# Reshaping a nanobody against holo-[acyl-carrier-protein] synthase

The surface covered by this nanobody had two neighbouring parts: a mostly helical patch, where hydrophobic side chains lay among charged ones, and a loop offering both side chains and backbone groups. It belonged to bacterial holo-[acyl-carrier-protein] synthase, the enzyme that attaches phosphopantetheine to acyl carrier protein.

Target sequence: MIIGIGNDIFEVTRMKRELERDGESLKRQLFTPREIVYCESKRYPERHFAARFAAKEALLKALSTGLTTEMSWHEVEIQNKQNGQPFFMLSGKILETANRLGANKLFLSLSHTEEWASANVILES

Starting nanobody: QVQLVESGGGLVQAGGSLRLSCAASGRTDSITAMGWFRQAPGKEREFVAVVRLPFDRTDYAHSVKGRFTISRDNAKNTVYLQMNSLKPEDTAVYYCAVRALLGPYDSEPYWGQGTQVTVSS

Folding the sequences together gives this model.
Amino acid sequence: MIIGIGNDIFEVTRMKRELERDGESLKRQLFTPREIVYCESKRYPERHFAARFAAKEALLKALSTGLTTEMSWHEVEIQNKQNGQPFFMLSGKILETANRLGANKLFLSLSHTEEWASANVILES
Amino acid sequence: QVQLVESGGGLVQAGGSLRLSCAASGRTDSITAMGWFRQAPGKEREFVAVVRLPFDRTDYAHSVKGRFTISRDNAKNTVYLQMNSLKPEDTAVYYCAVRALLGPYDSEPYWGQGTQVTVSS
């Protein structure tokens, strides 16, 4: 049974601008070391950073928690399977929240253009 | 600690507008989200709007989408709720809420005292 749906769209140029302005501090606040290595290996890192941030926001929307879930951005990590398919690895309070809601399966789809990144999340029991 | 001071509530005719303000003080450097909830008599407190830091990403309850706008003034650590096209069903006590990561056991939002909004027909 589907118990949550979330979507987010994030402007790639905004991600590029914000990361350039704040350097490594913001990058490390928002992304895990694994995510940083992955994104920086890409020809257009800002597209992949934007997509990963959109995924984290879409997850928060799918959980429908408003302010009730305490979260570190590192508690939500996007990884890729060998075939390149993205998926979530959750930890900490966000994992506890997902478990409390009965979200046993998480589905993630990412897409981006040079201007926009989009993420879609489905939570299934 | 984070302290919250709400203002801007009151009585307004249906179709009118109000702007709520909530100023945060204290240990504000760890704030990760600011938002508004409301509670009508005999009902549970419900989510209204949130702004998430650092990119000020917003989300709204379906019942207020298109009519209410949440915004933030970073320099003042203040969150606003602009409420337009008010309806009698918007009558409630509105609570400012802030989430901050201040330590391993700071898992609950900080809440304001609430401000009454009454919309007359």

All structures and effects on binding were computed with a model, and none was measured. Residues are numbered sequentially along each chain, not by an antibody scheme. Each round applied a few swaps to the current lead, the best design up to that point.

## CDR2 and the helical patch

Round 1 combined R57G and D106S. In CDR2, binder Arg57 formed a salt bridge with target Asp8, hydrogen-bonded to the backbone of Ile9 and rested against Phe10, Phe53 and Glu57, close to the like charge of Arg14. Binder Asp106, in CDR3, grazed target Glu70.

The variant ranked about the same, so the starting design remained the lead. Gly57 only brushed target Glu57, and Ser106 had no lasting contact. Relief from repulsion by target Arg14 may have offset the lost interactions.

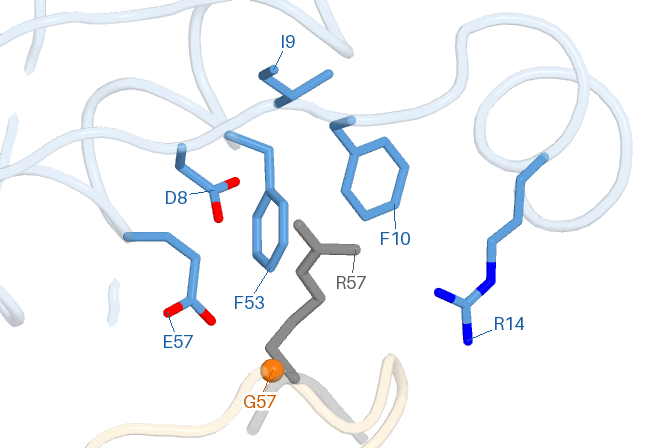
R57G beside target Asp8, Phe10, Arg14 and Glu57, with the old side chain in gray, the new in orange and target residues in blue. In every panel, a dashed line is a polar contact in that particular model; the text goes by what most predictions agree on, which may be fewer bonds.

Round 2 tried F55Y, A97I and R99Y. Binder Phe55, in CDR2, nestled among target Phe10, Arg14, Met15, Glu18, Leu26, Leu30 and Phe53, its backbone hydrogen-bonding to Arg14. In CDR3, Ala97 grazed target Leu67, while Arg99 bonded to that residue's backbone and lay against it and Glu70.

By the model, this variant was far less likely to bind, and it could not be placed reliably. A hydroxyl may have suited the largely hydrophobic pocket poorly, but either CDR3 swap could also have been responsible.

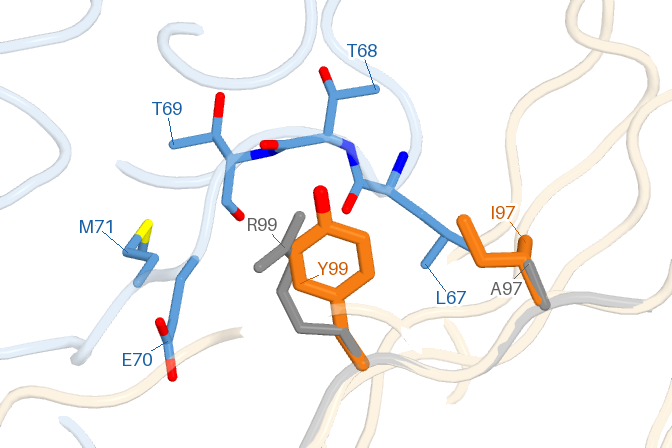
R99Y and A97I, overlaid on the earlier pose, beside target Leu67 through Met71.

Round 3 paired R52G with R99M. Binder Arg52, in CDR2, formed a salt bridge with target Glu57 and touched Leu60, while binder Arg99 held the target loop at Leu67. The pair ranked far worse and yielded no dependable complex. Methionine's side chain cannot donate hydrogen bonds, and glycine may have loosened CDR2, though the effects were not separated.

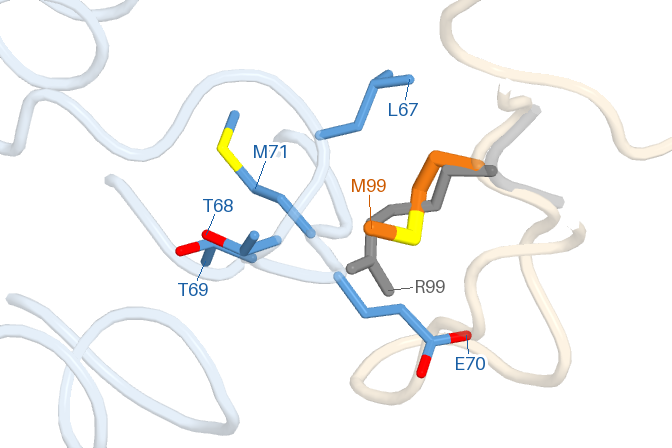
R99M, overlaid on the earlier pose, along target Leu67 through Met71.

Round 4 introduced L53F, P54I and L101M. In CDR2, Leu53 lightly touched target Trp73, and Pro54 skimmed target Leu26 and Leu30. Leu101 in CDR3 had no regular partner.

The modelled interface improved, and all three swaps entered the current lead. Ile54 now packed against target Leu30, Phe53 and Trp73, whereas binder Phe53 and Met101 made no stable contact. Better filling of the hydrophobic patch by isoleucine was a plausible explanation, although that swap was not tested alone.

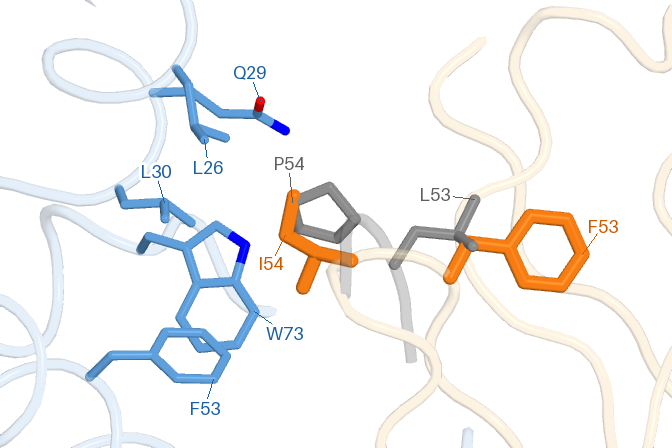
P54I and L53F near target Leu26, Leu30, Phe53 and Trp73.

Round 5 made R52T, R57H and A97L, replacing the binder arginines paired with target Glu57 and Asp8, and the alanine beside target Leu67. Binding was predicted to be much weaker, and no trustworthy pose emerged. Losing both salt bridges at once may have been costly, or leucine may have crowded the target loop.

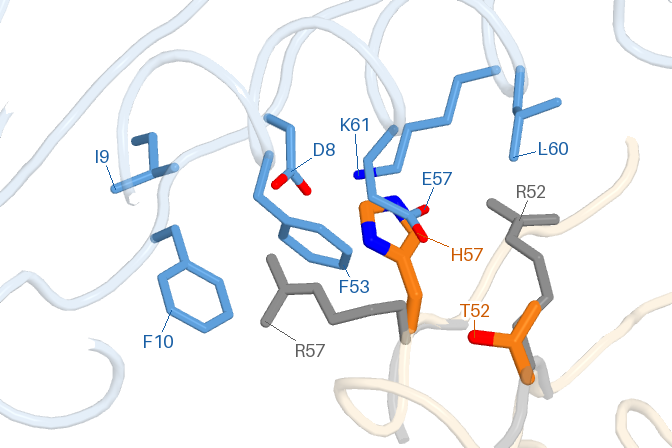
R57H and R52T, overlaid on the earlier pose, near target Asp8, Phe10, Glu57 and Leu60.

Round 6 combined I54E and R99F. Binder Ile54 lay on target Leu30, Phe53 and Trp73, and binder Arg99 bonded to the target's Leu67 backbone. The design ranked far worse, with its placement unresolved. Burying a carboxylate among hydrophobic groups and removing a hydrogen-bond donor were both plausible penalties.

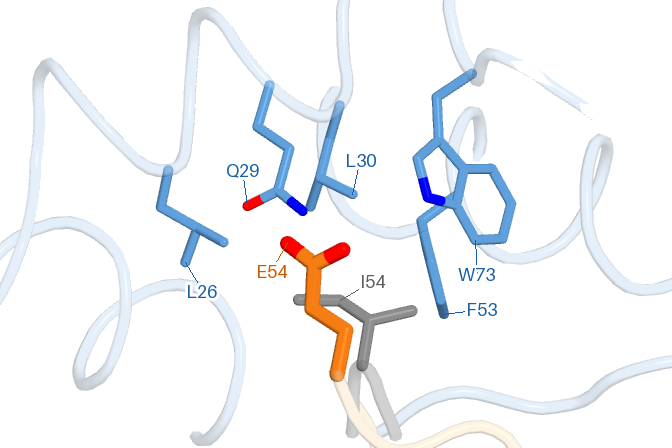
I54E, overlaid on the earlier pose, facing target Leu30, Phe53 and Trp73.

## Around target Leu67 and the adjoining helices

Round 7 paired I54E with G35L, changing the same hydrophobic contact along with a CDR1 glycine that just reached target Leu67. These swaps were expected to reduce affinity sharply, and the model found no convincing arrangement. Because binder Arg99 was intact this time, suspicion of the glutamate grew, although added bulk at position 35 could also have hurt.

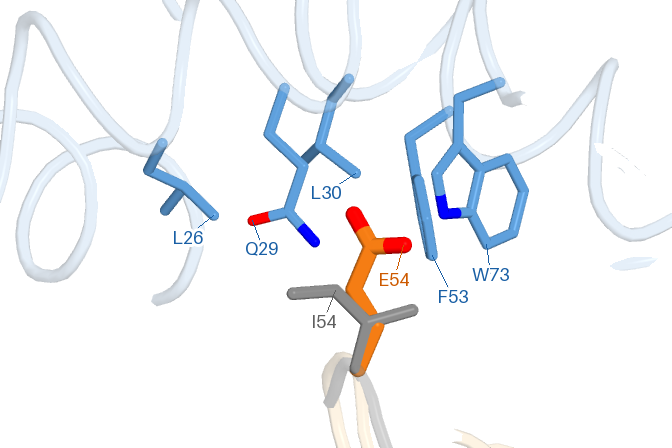
I54E, superimposed on the earlier pose, among target Leu26, Gln29, Leu30 and Trp73.

Round 8 brought together G35Y, R52Q and V98E. Binder Gly35 and CDR3's Val98 both grazed target Leu67, while binder Arg52 paired with target Glu57. The variant was far less likely to bind, by the model, and its contacts could not be read with confidence. A large ring at position 35 or a charge at 98 may have disturbed the nanobody's own packing, but no single swap could be blamed.

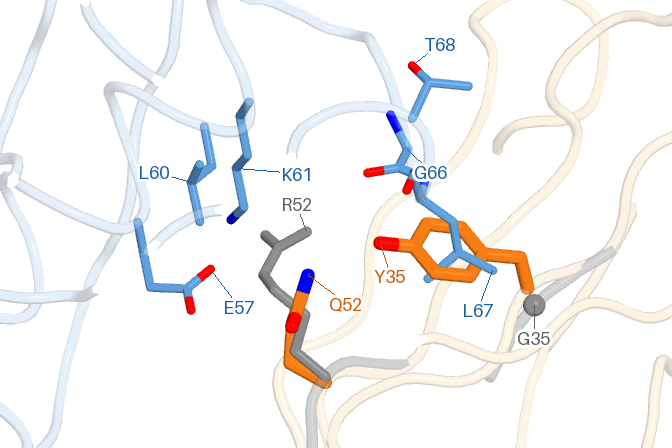
R52Q and G35Y, overlaid on the earlier pose, near target Glu57, Leu60 and Leu67.

Round 9 tested G35N, D106Q and S107T. Binder Gly35 sat at the edge of target Leu67, and Asp106 and Ser107 in CDR3 had no persistent contacts in the current lead.

The modelled interface deteriorated. In a shifted pose, binder Asn35 and Ala97 met target Thr69, binder Thr32 reached Gln29, and binder Thr107 brushed Ser72. Binder Arg52 traded target Leu60 for Trp73, while binder Phe37 lost Leu67 and Ile54 lost Trp73. The new contacts apparently did not repay those given up.

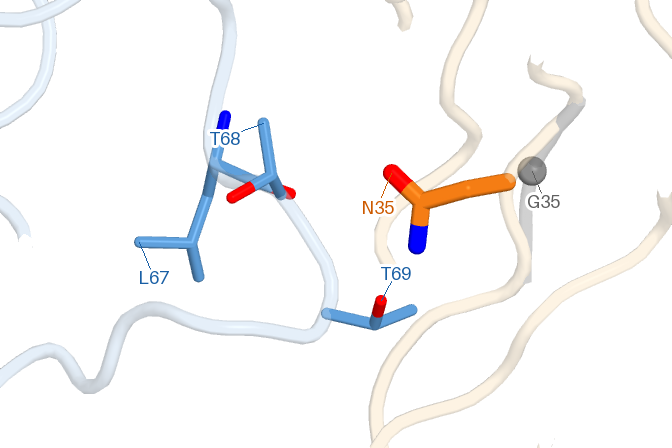
G35N beside target Leu67, Thr68 and Thr69, with the old binder overlaid on the new pose.

## The pocket near target Phe10 and Leu30

Round 10 applied F55P, R99N and S107T. Binder Phe55 filled the pocket lined by target Phe10, Leu30 and Phe53, binder Arg99 held the loop, and Ser107 had no steady partner. Predicted binding weakened greatly, leaving no credible pose. Proline lacks both an aromatic ring and a backbone NH, and asparagine has much less reach than arginine, so both sites may have suffered.

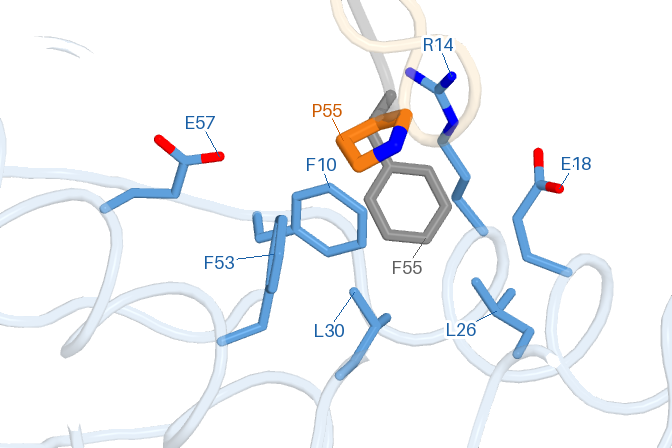
F55P among target Phe10, Arg14, Glu18, Leu30 and Phe53.

Round 11 joined I54M to R57E. Binder Ile54 covered the hydrophobic patch, and binder Arg57 lay against target Asp8 and Glu57. This combination ranked far worse and could not be positioned with certainty. Since glycine had been tolerated at binder position 57, repulsion between the new glutamate and those target acids was a likelier cause than loss of arginine itself. The flexible methionine may have contributed.

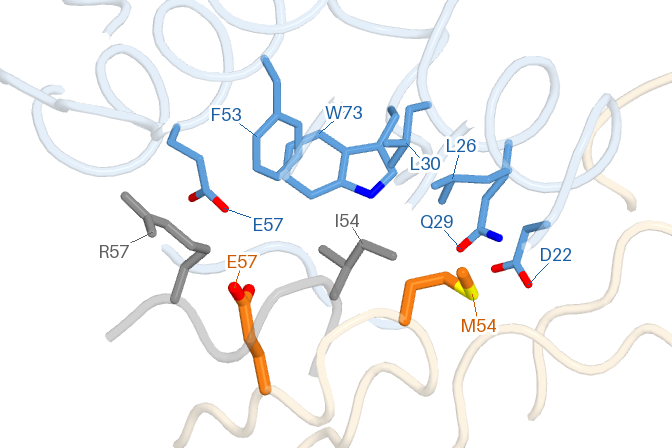
I54M and R57E near target Leu30, Phe53, Glu57 and Trp73.

Round 12 made two CDR2 swaps, I54V and T58A. Ile54 touched target Leu30, Phe53 and Trp73, while Thr58 skimmed target Lys61. The changes were expected to reduce affinity. Val54 kept target Leu30 and Phe53 but lost Trp73, and Ala58 had no lasting contact. Valine, one carbon smaller, probably filled the space less well, though the threonine may also have mattered.

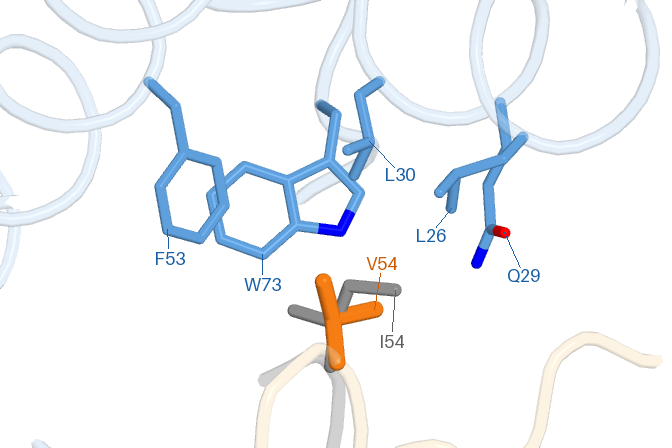
I54V facing target Leu30, Phe53 and Trp73.

Round 13 tried F55I and R99K, replacing the binder's ring in the pocket and its arginine at target Leu67 and Glu70. The modelled interface deteriorated severely, and the nanobody adopted a different pose. Ile55 only grazed target Arg14 and Leu30, while Lys99 lay against target Thr69 and bonded to its backbone. Preserving hydrophobicity and charge was apparently insufficient, suggesting that shape mattered at one or both positions.

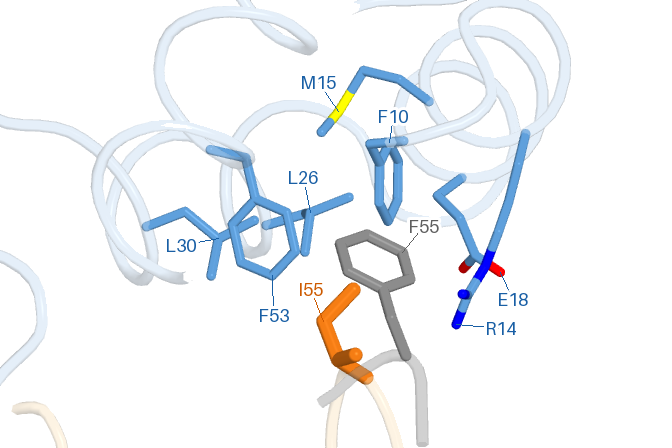
F55I among target Phe10, Arg14, Met15, Leu30 and Phe53.

## The target loop and the rim of the site

Round 14 combined G35P, A97K and S107G. Binder Gly35 and Ala97 lightly touched target Leu67, and binder Ser107 made no regular contact. The variant ranked far worse, without a well-defined complex. Proline may have distorted the nanobody's strand, or a long, charged lysine may have found no room beside the target loop.

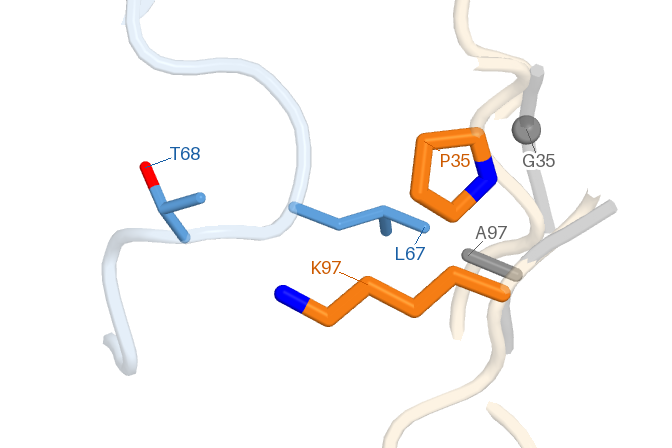
A97K and G35P, overlaid on the earlier pose, beside target Leu67 and Thr68.

Round 15 introduced T32V in CDR1, D56G in CDR2 and L102T in CDR3. None of the old residues touched the target consistently. The design was predicted to bind far more tightly and became the current lead, carrying all three swaps forward.

Val32 packed against target Gln29, while Gly56 and Thr102 had no stable contacts. The pose shifted: binder Phe37 moved from target Leu67 to Glu70, binder Phe47 left Gly66 to join binder Val50 on Thr68, and binder Arg52 lost Leu60. Glycine may have let CDR2 settle differently, but the contacts alone did not explain so large a gain or show which swap caused it.

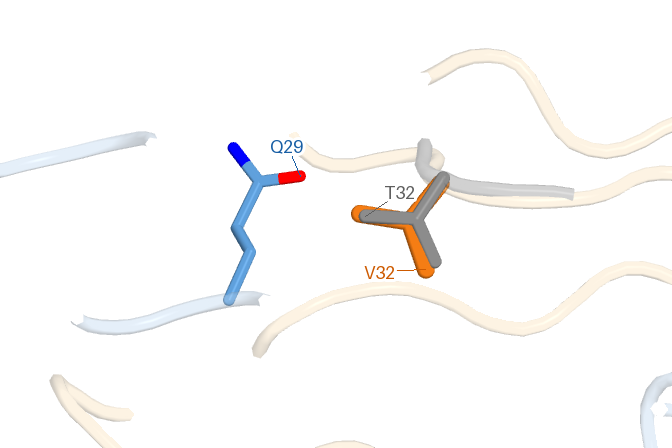
T32V beside target Gln29, with the old binder overlaid on the new pose.

Round 16 tested I54Y, R99L and Y105R. Binder Ile54 now rested on target Leu26, Gln29 and Leu30, and binder Arg99 bonded to the backbones of target Thr69, Glu70 and Met71. Tyr105 in CDR3 lay against target Arg28, Pro33, Ile36 and His74, with a backbone hydrogen bond to His74.

A steep drop in affinity was expected, and no reliable pose was found. Leucine could not reproduce arginine's hydrogen bonds, although crowding at position 54 or loss of the ring at 105 might equally have mattered.

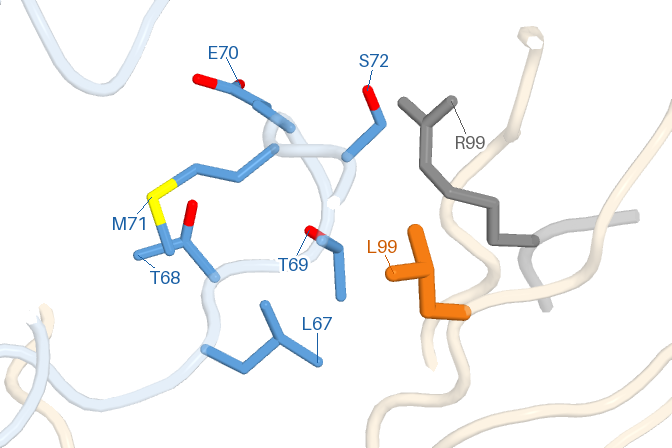
R99L along target Leu67 through Ser72.

Round 17 paired R52Q with V98I. Binder Arg52 formed a salt bridge with target Glu57 and touched Leu67 and Trp73, while binder Val98 grazed target Thr69.

The variant ranked better and became the current lead. Gln52 packed against target Leu67 and hydrogen-bonded to its backbone, whereas Ile98 still only grazed Thr69. Binder Phe55 lost its packing with target Met15, as did binder Tyr105 with His74. A neutral donor may have suited this pose, in which binder Arg57 paired with target Glu57. R52Q had also appeared in round 8, so its accompanying swaps or the surrounding design presumably made the difference.

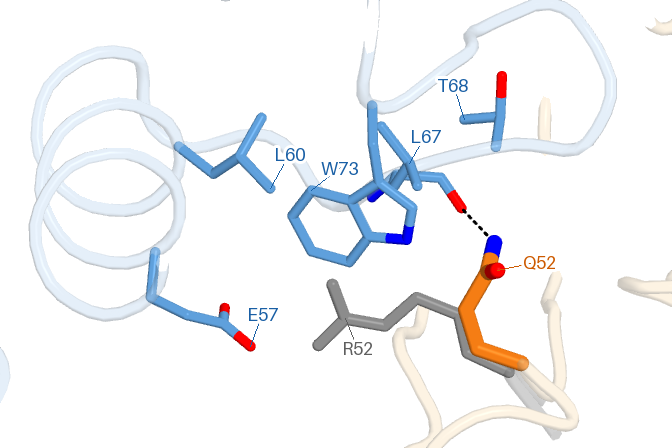
R52Q near target Glu57, Leu60, Leu67 and Trp73.

## The whole interface

The best design came from round 17 and carried T32V, R52Q, L53F, P54I, D56G, V98I, L101M and L102T. It ranked far better than the starting nanobody, and its interface was predicted with confidence.

Final sequence: QVQLVESGGGLVQAGGSLRLSCAASGRTDSIVAMGWFRQAPGKEREFVAVVQFIFGRTDYAHSVKGRFTISRDNAKNTVYLQMNSLKPEDTAVYYCAIRAMTGPYDSEPYWGQGTQVTVSS

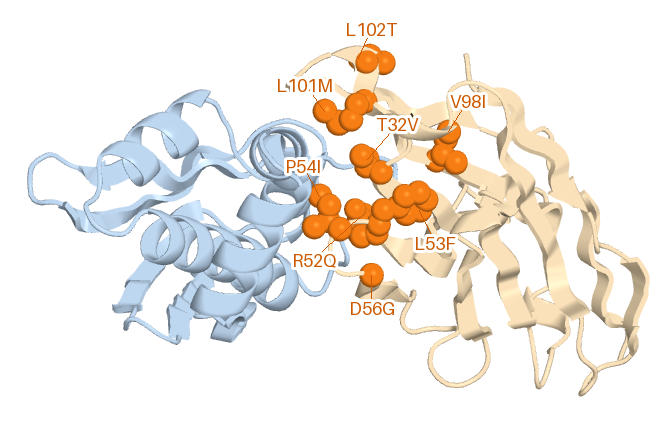
The final complex, with the target in pale blue, the binder in pale orange and side chains that differ from the start as orange spheres.

On the helical patch, the predictions favored hydrophobic side chains of particular shapes: binder Phe55 among target Phe10, Arg14, Glu18, Leu30 and Phe53, and binder Ile54 against target Leu26, Gln29 and Leu30. At the rim, binder Val32 and Met101 met target Gln29, and the ring of binder Tyr105 covered target Arg28, Pro33 and Ile36.

Along the target loop, they favored hydrogen bonds to the backbone, from binder Gln52 to Leu67 and from binder Arg99 to Thr69, Glu70 and Met71. Binder Asp59 also bonded to Leu67, while binder Phe37, Phe47, Val50 and Trp111 supplied packing around target Thr68 and Glu70.

The predictions argued against acids at binder positions 54 and 57, larger residues at Gly35 and Ala97, and replacing Ile54, Phe55 or Arg99. Because every round changed several residues, these preferences were inferred from combinations. Overall, the model favored close hydrophobic packing on the helices, small residues at positions 35 and 97, and hydrogen-bond donors able to reach the target loop's backbone.